Client: My target is hypoxanthine phosphoribosyltransferase from an Alphaproteobacteria bacterium: MGERLELLIAECDIRARVNALARDIDADYRGKRLSLIVVLKGAVIFAADLMREIETPCTFDVVSAASYGAGTRSVGMVTLTGLDGLDIAGRDVLVIDDILDTGRTIAAIIDALQQRGPASLALCALLRKPTAIALDLPVAYIGFDIPDEFVVGCGMDYAERHRNLRGIHRLVFDERRED

My starting binder is this nanobody: QVQLVESGGGLVQAGGSLRLSCAASGNLFNTLSRGWYRQTPGSQRELVATIGGEGYPGAGNTNYVDSVKGRFTISGDNAKNTVYLQMSSLKPEDTAVYYCNLKKRRIRPIIYEFYWGQGTQVTVSS

This is the structural model for those sequences.
């Protein structure tokens, strides 16, 4: 089974967009107590790049989510880690995620965070698939709208591979070669 | 630009009842929900109850934390922009500062904003 990588978004375009997102975030959060909550693991590279462009003083914490129950028939339950000891009461919280698709995981995170008494809560994602455009969530910042494709790079993986790619690539499987 | 004023807290014996009120004023457009939270010293705020805002899917729908189901009732009076928490069968474990809450949807960009009252003390003696 052959894997092919097709460049979808070049590193230079990502860098320019991250800088533009940072400028928008600075304008909206100037003078506020900004807390960044990064969704592991896929968003770590995007969040590191974005955070270094944000000039507004901010704190940085991480959360992760796993599907509890392991099977497809009961995957509606989400187990969250990283919430213990998180101090966001009265703070302006920006959740940073890599890609919005169905929104189930991020909705669980938003619900858990709002119960901790933040002053505000918003979501920033590097990528948005078509299925996520109508989500009823506080989607404030989107890097790129992309087609409904499987993507890797800039922290996003397939089986822990390709996270380190600097661009965003479409991952395509080619069955024609078996050697 | 949103102000919330709680009232109705106090000291009550176990098994007793209290009714908390929260009047809202200011810019209330795009209110998604109203609710009550409570907090004890050294702990994080805990959601107690919510009621869905008018003009949105789920308007009037209520939600409760398990520990208060059947004992507490949240309700609203839209003409007065006020929500109530009727607390019955109170237990010493319900002792806390109760905060009313208003969740608002800001647009451009879309952000959830939360407004909080100053809190009202409820003390349940054994």
């Amino acid at each position: 089974m052959g894997e092919r990588l097709e460049l979808l978004i070049a590193e230079c375009d990502i860098r320019a967009r991250v800088n533009a997102l940072a400028r928008d975030i600075d304008a909206d959060y100037r003078g506020k107590r900004l807390s960044l909550i990064v969704v592991l693991k896929g968003a770590v590279i995007f969040a590191a790049d974005l955070m270094r462009e944000i000039e507004t003083p901010c704190t940085f914490d991480v959360v992760s989510a796993a599907s509890y129950g392991a099977g497809t028939r009961s995957v509606g339950m989400v187990t969250l880690t990283g919430l213990d000891g998180l101090d966001i009461a009265g703070r302006d919280v920006l959740v940073i995620d890599d890609i919005l698709d169905t929104g189930r995981t991020i909705a669980a995170i938003i619900d858990a965070l709002q119960q901790r008494g933040p002053a505000s809560l918003a979501l920033c994602a590097l990528l948005r698939k078509p299925t996520a455009i109508a989500l009823d969530l506080p989607v404030a910042y989107i890097g790129f709208d992309i087609p409904d494709e499987f993507v890797v790079g800039c922290g996003m993986d397939y089986a822990e591979r390709h996270r380190n790619l600097r661009g965003i690539h479409r991952l395509v499987f080619d069955e024609r070669r078996e050697d | 630009q949103v102000q919330l004023v709680e009232s109705g807290g106090g000291l009550v014996q176990a098994g007793g009842s209290l009714r908390l009120s929260c009047a809202a004023s200011g810019n209330l457009f795009n209110t998604l929900s109203r609710g009550w939270y409570r907090q004890t010293p050294g702990s994080q705020r805990e959601l107690v109850a919510t009621i869905g805002g008018e003009g949105y899917p789920g308007a009037g729908n209520t939600n409760y934390v398990d520990s208060v189901k059947g004992r507490f009732t949240i309700s609203g009076d839209n003409a007065k922009n006020t929500v109530y928490l009727q607390m019955s069968s109170l237990k010493p474990e319900d002792t806390a500062v109760y905060y009313c809450n208003l969740k608002k949807r800001r647009i451009r960009p879309i952000i959830y904003e939360f407004y909080w009252g100053q809190g009202t003390q409820v003390t349940v003696s054994s």

Where do they meet?

Consultant: Mostly along the binder's CDR3 loop, numbering each chain sequentially. Binder Tyr112 and Phe114 pair backbone to backbone with target Leu121 and Ala119, at a strand's edge. Binder residues 109 to 111 lie against target Asp28, Ala122, Pro138, Ala140 and Tyr141. Every structure and outcome here is computed, and none is measured.

Client: What happens with Ile110→Phe and Phe114→His in the binder?

Consultant: This candidate is much less likely to bind, by the model, than the start, our reference. Binder Ile110 originally rests on target Pro138, and Phe114 on target Gln114, Pro118, Ser120 and Leu121. The candidate has no reliable placement, so its contacts are unknown.

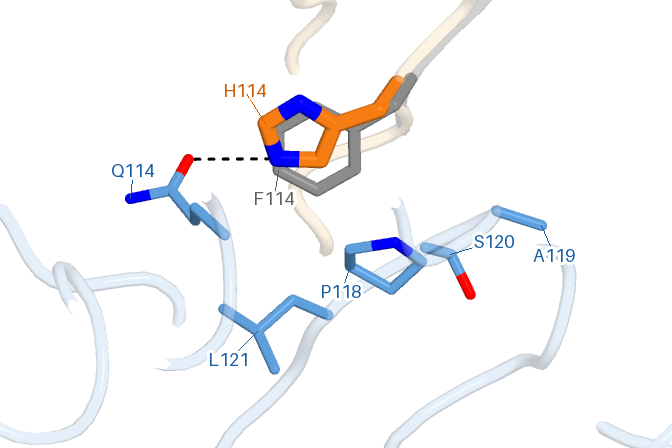
Phe114→His beside target Gln114 and Pro118 to Leu121, with the old side chain gray, the new orange and the target's residues blue. Here and below, any dashes link polar atoms that lie close in one sampled model; the discussion ignores those that don't recur across predictions.

Client: And Ile110→Val with Phe114→Lys?

Consultant: That pair is expected to hurt greatly. No dependable complex emerges. Valine offers target Pro138 less surface and lysine puts a charge where a ring lay, so either could contribute.

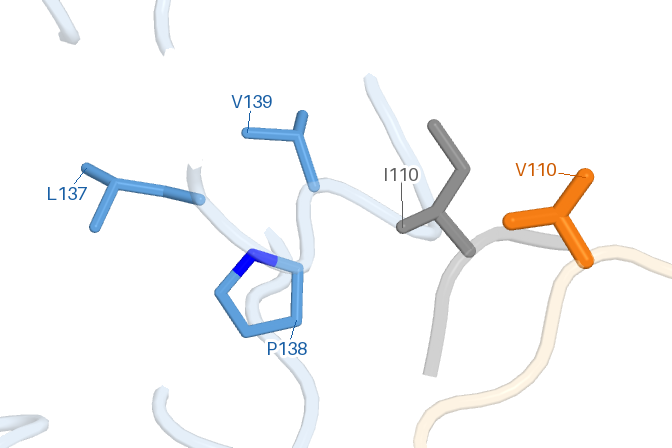
Ile110→Val, laid onto the reference's pose, near target Leu137, Pro138 and Val139.

Client: What about Arg106→Lys with Glu113→Asp?

Consultant: Predicted binding is about the same, and the reference stays. Both substitutions preserve charge: binder 106 remains positive beside the target's positive Lys32, and 113 still only grazes target Ala119 and Ser120.

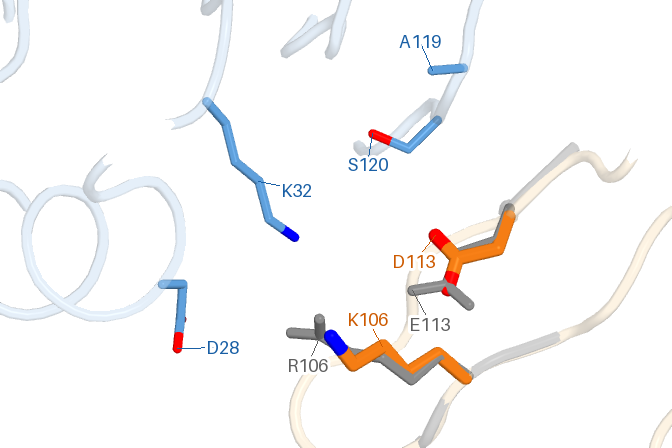
Arg106→Lys and Glu113→Asp with target Asp28, Lys32, Ala119 and Ser120.

Client: Pro109→Phe with Glu113→Gln?

Consultant: It is predicted to bind much more weakly. Proline fits against target Asp28, Ala140 and Tyr141, whereas phenylalanine keeps only Asp28, and binder Tyr112 loses target Leu137. That lost packing apparently outweighs a new hydrogen bond from Gln113 to the target's Ala119 backbone and a salt bridge from binder Arg105 to target Asp136.

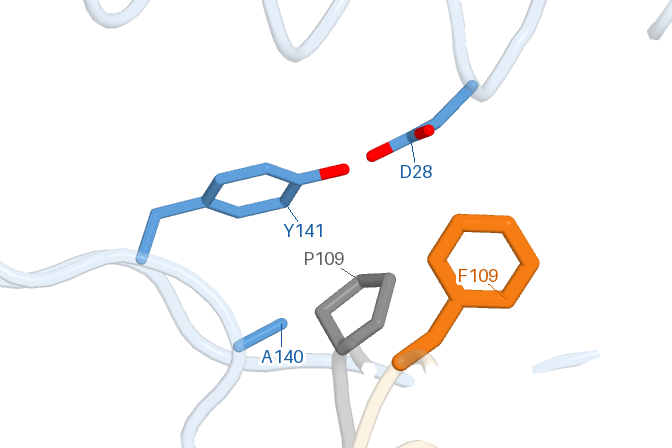
Pro109→Phe with target Asp28, Ala140 and Tyr141.

Client: How do Ile110→Asn and Tyr112→Trp fare?

Consultant: This candidate is predicted to bind more tightly and becomes the reference. Asn110 stays against target Pro138 and adds a hydrogen bond to the target's Leu137 backbone, which isoleucine's side chain cannot make. Trp112 gives up tyrosine's bond to the target's Asp136 backbone, but keeps the backbone pairing and covers target Ile110, Leu137 and Pro138. Neither substitution can be credited alone.

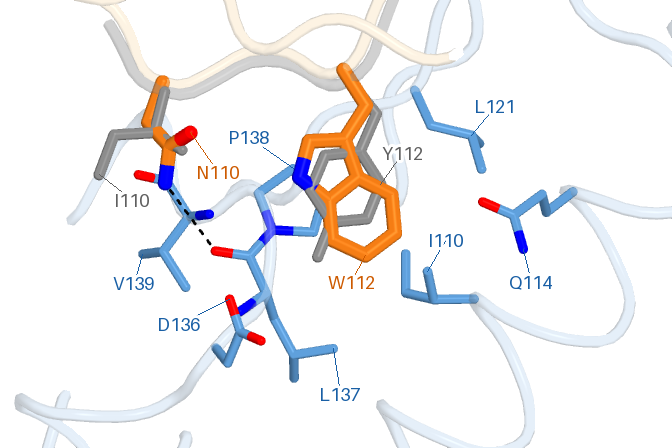
Ile110→Asn and Tyr112→Trp with target Ile110, Leu121 and Asp136 to Val139.

Client: From there, Pro109→Val and Phe114→His?

Consultant: Binding is predicted to be much weaker. Val109 retains target Ala140 and Tyr141 but loses Asp28. His114 hydrogen-bonds to target Gln114 while letting go of Pro118, Ser120 and Leu121. Extra packing by binder Asn110 and Trp112 does not seem to compensate.

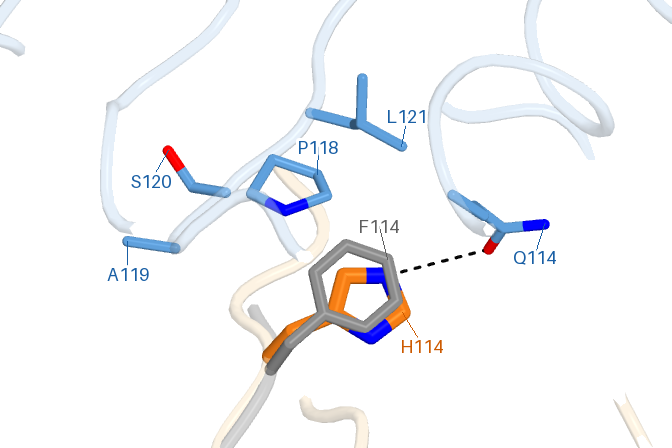
Phe114→His with target Gln114 and Pro118 to Leu121.

Client: Arg106→Glu with Asn110→Leu?

Consultant: Together they are expected to hurt. In this reference, Arg106 forms a salt bridge with target Asp28; glutamate, negative like aspartate, finds no lasting contact. Leu110 still touches target Pro138 but lacks the bond to Leu137's backbone. Either polar loss could matter.

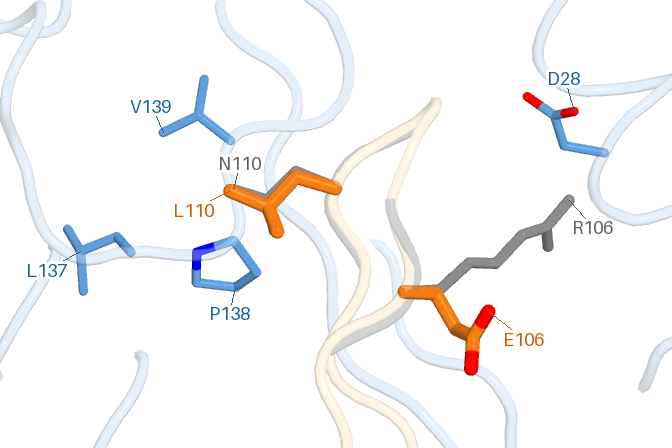
Arg106→Glu and Asn110→Leu with target Asp28 and Leu137 to Val139.

Client: What of Pro109→Asn and Ile111→Glu?

Consultant: By the model, this candidate is far less likely to bind, and its position is uncertain. The reference's Ile111 nestles against target Tyr29 and Ala122. Making both it and Pro109 polar plausibly spoils their largely nonpolar fit.

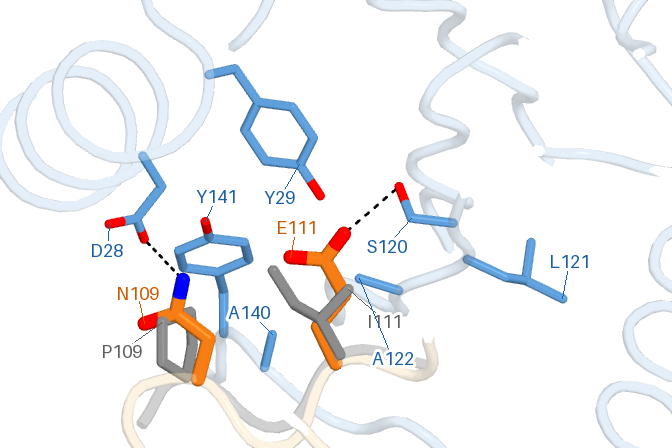
Pro109→Asn and Ile111→Glu with target Asp28, Tyr29, Ala122, Ala140 and Tyr141.

Client: Arg106→Phe with Pro109→Leu?

Consultant: That one is predicted to bind more weakly. Phe106 forfeits the salt bridge and makes no stable contact, while Leu109 merely brushes target Asp28 and Ala140. Proline's compact ring may matter more than hydrophobicity alone.

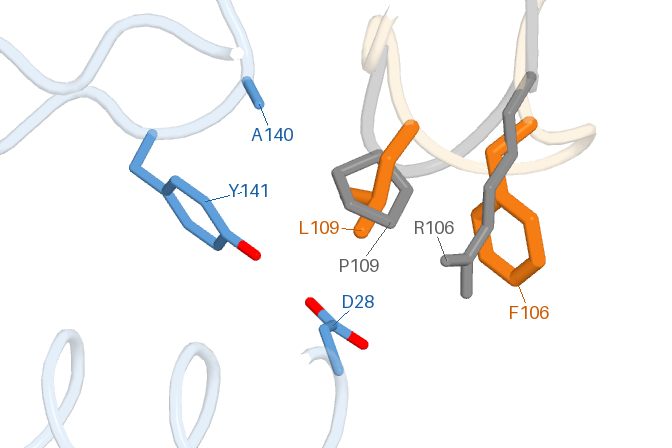
Arg106→Phe and Pro109→Leu with target Asp28, Ala140 and Tyr141.

Client: And Ile111→Phe with Phe114→Glu?

Consultant: These are expected to hurt badly. A ring may crowd isoleucine's place by target Tyr29 and Ala122, and glutamate brings charge to the patch Phe114 covers. Without a trustworthy pose, both explanations are conjecture.

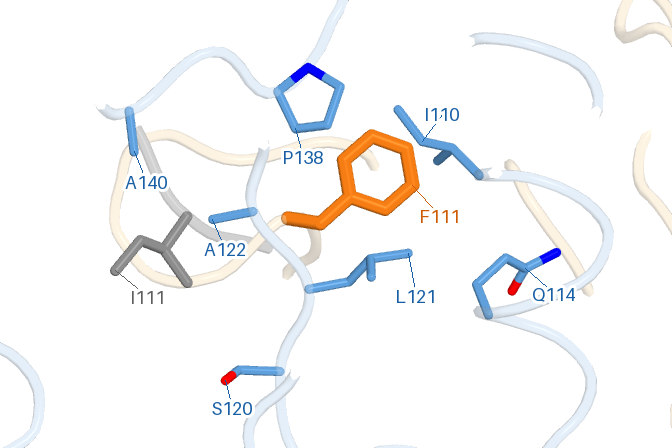
Ile111→Phe with target Ser120 to Ala122, Pro138 and Ala140.

Client: Ile111→Tyr with Phe114→Thr?

Consultant: Binding is again far less likely, by the model, with no settled arrangement to inspect. Bulk at binder 111 could be responsible, but so could removing the ring at 114.

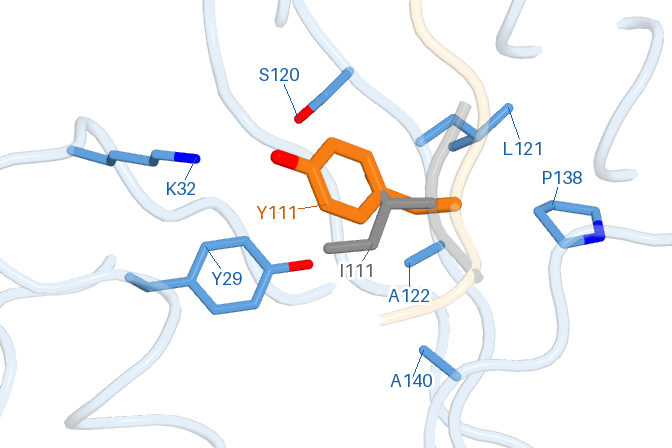
Ile111→Tyr with target Tyr29, Lys32 and Ser120 to Ala122.

Client: How about Glu113→Tyr and Phe114→Ala?

Consultant: The prediction is weaker binding. Tyr113 gains packing against target Ser120, and binder Trp112 against target Gln114, but Ala114 keeps only its backbone bond to target Ala119. Binder Gln44 also loses its hydrogen bond to target Arg116. Alanine is probably too short to engage this patch.

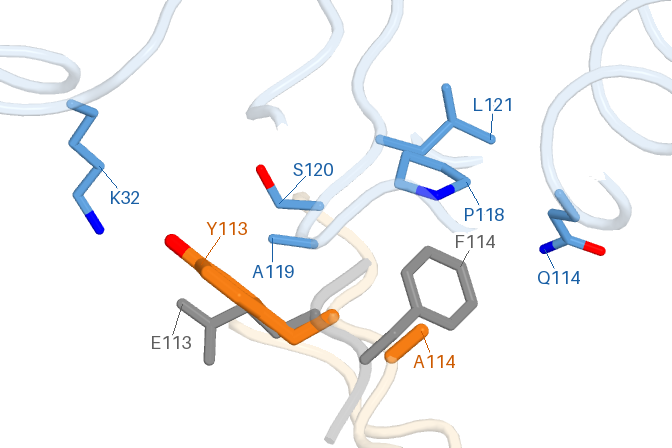
Glu113→Tyr and Phe114→Ala with target Lys32, Gln114 and Pro118 to Leu121.

Client: Pro109→Gly with Phe114→Trp?

Consultant: This pair is expected to hurt. Trp114 preserves most of phenylalanine's contacts, while Gly109 has no steady hold on the target. That points toward the missing proline, though the substitutions are not separated.

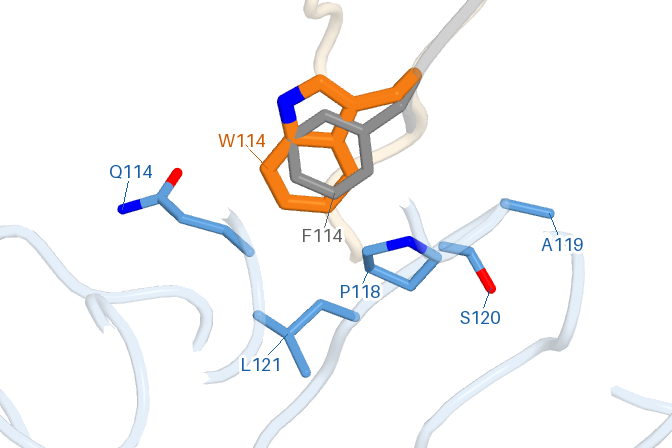
Phe114→Trp with target Gln114 and Pro118 to Leu121.

Client: What about Lys103→Leu and Phe114→Asn?

Consultant: The candidate is predicted to bind more tightly, and both substitutions join the reference. Leu103 lies against target Gln114, where lysine made a hydrogen bond. Asn114 trades ring packing for hydrogen bonds to that glutamine and the target's Pro118 backbone, keeping the pairing with Ala119. Binder Tyr37 also gains a bond to the target's Gln114 backbone, and binder Trp112 settles against target Leu121. A small amide seems to suit these polar groups, at least alongside Leu103.

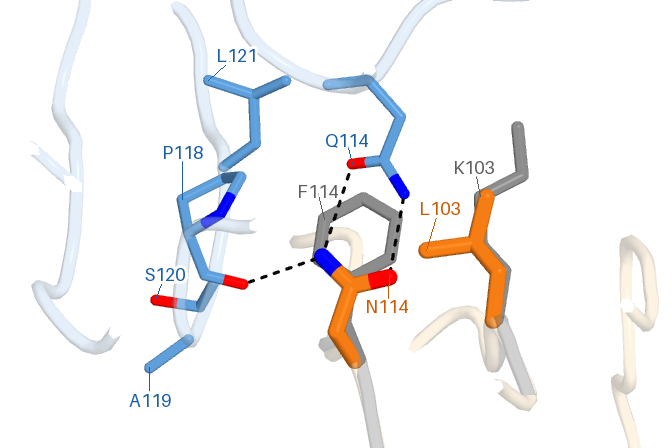
Lys103→Leu and Phe114→Asn with target Gln114 and Pro118 to Leu121.

Client: Then Leu103→Lys with Asn110→Pro?

Consultant: It is predicted to bind more weakly. The restored lysine hardly reaches target Gln114. Pro110 meets target Val139 and Ala140 instead of Pro138, and cannot donate a hydrogen bond to Leu137. Both changes may contribute.

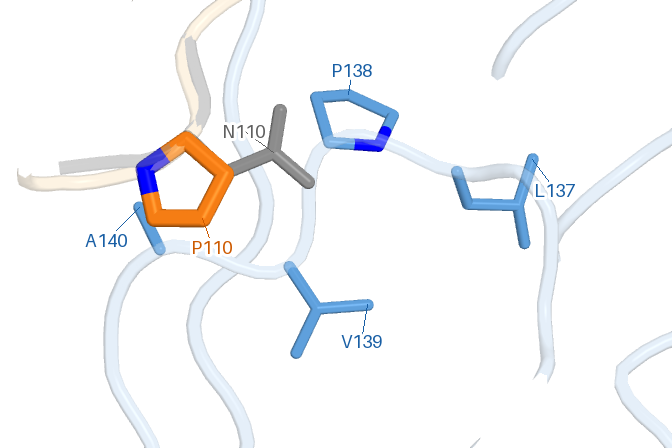
Asn110→Pro with target Leu137 to Ala140.

Client: And Glu113→Leu with Asn114→Leu?

Consultant: Much weaker binding is predicted. Binder 113 still only skims the target. Leu114 touches target Gln114 and Pro118 and keeps the backbone pairing, but loses the amide's hydrogen bonds. The binder shifts, gaining contacts through its Leu32 and Asn101 while losing some through Tyr37, Gln44 and Leu103. Since leucine and asparagine are similar in size, polarity probably matters here.

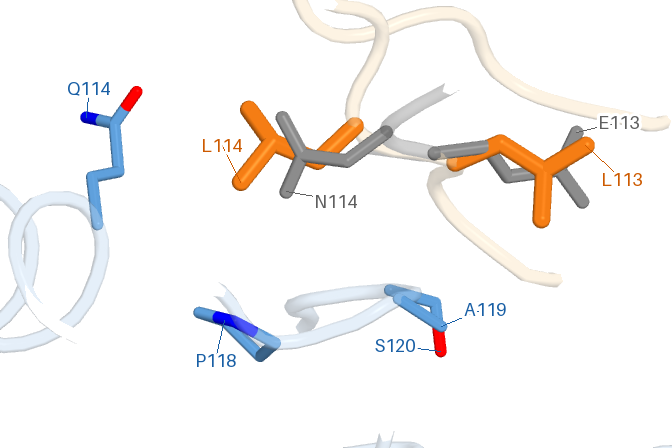
Glu113→Leu and Asn114→Leu with target Gln114 and Pro118 to Ser120.

Client: Which design comes out best overall?

Consultant: The one carrying Lys103→Leu, Ile110→Asn, Tyr112→Trp and Phe114→Asn. It has a confidently modelled interface and is predicted to bind far more tightly than the start: QVQLVESGGGLVQAGGSLRLSCAASGNLFNTLSRGWYRQTPGSQRELVATIGGEGYPGAGNTNYVDSVKGRFTISGDNAKNTVYLQMSSLKPEDTAVYYCNLLKRRIRPNIWENYWGQGTQVTVSS

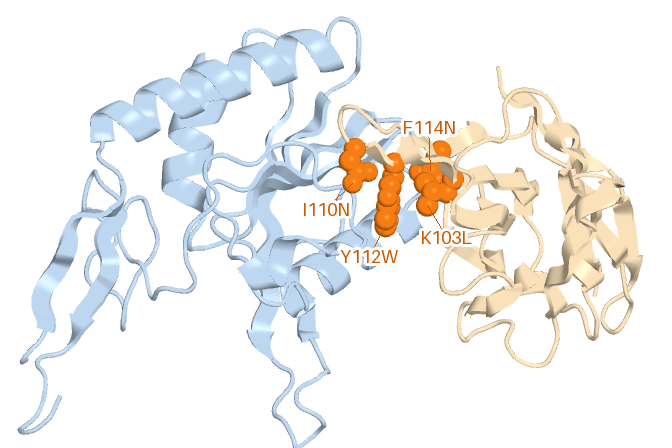
The final complex, with the target pale blue, the binder pale orange and the substituted side chains as orange spheres.

Client: So what does this target want from a binder?

Consultant: The predictions favor a CDR3 that pairs its backbone with target Ala119 and Leu121 and mixes packing with hydrogen bonds. For packing, they favor binder Leu103 against target Gln114, compact proline at 109, branched isoleucine at 111, and a large aromatic at 112 over target Ile110, Leu137 and Pro138. For polar contacts, they favor asparagines at binder 110 and 114, reaching the target's backbone, and Arg106 beside target Asp28. Binder framework residues Tyr37, Gln44, Leu47 and Trp116 add support around target Gln114 to Gly117, while binder 113 makes little contact.

They disfavor replacing binder Pro109, removing the positive charge at 106, putting rings or a negative charge at 111, and placing charges or leucine at 114. Every candidate pairs two substitutions, so each single-position preference remains an inference.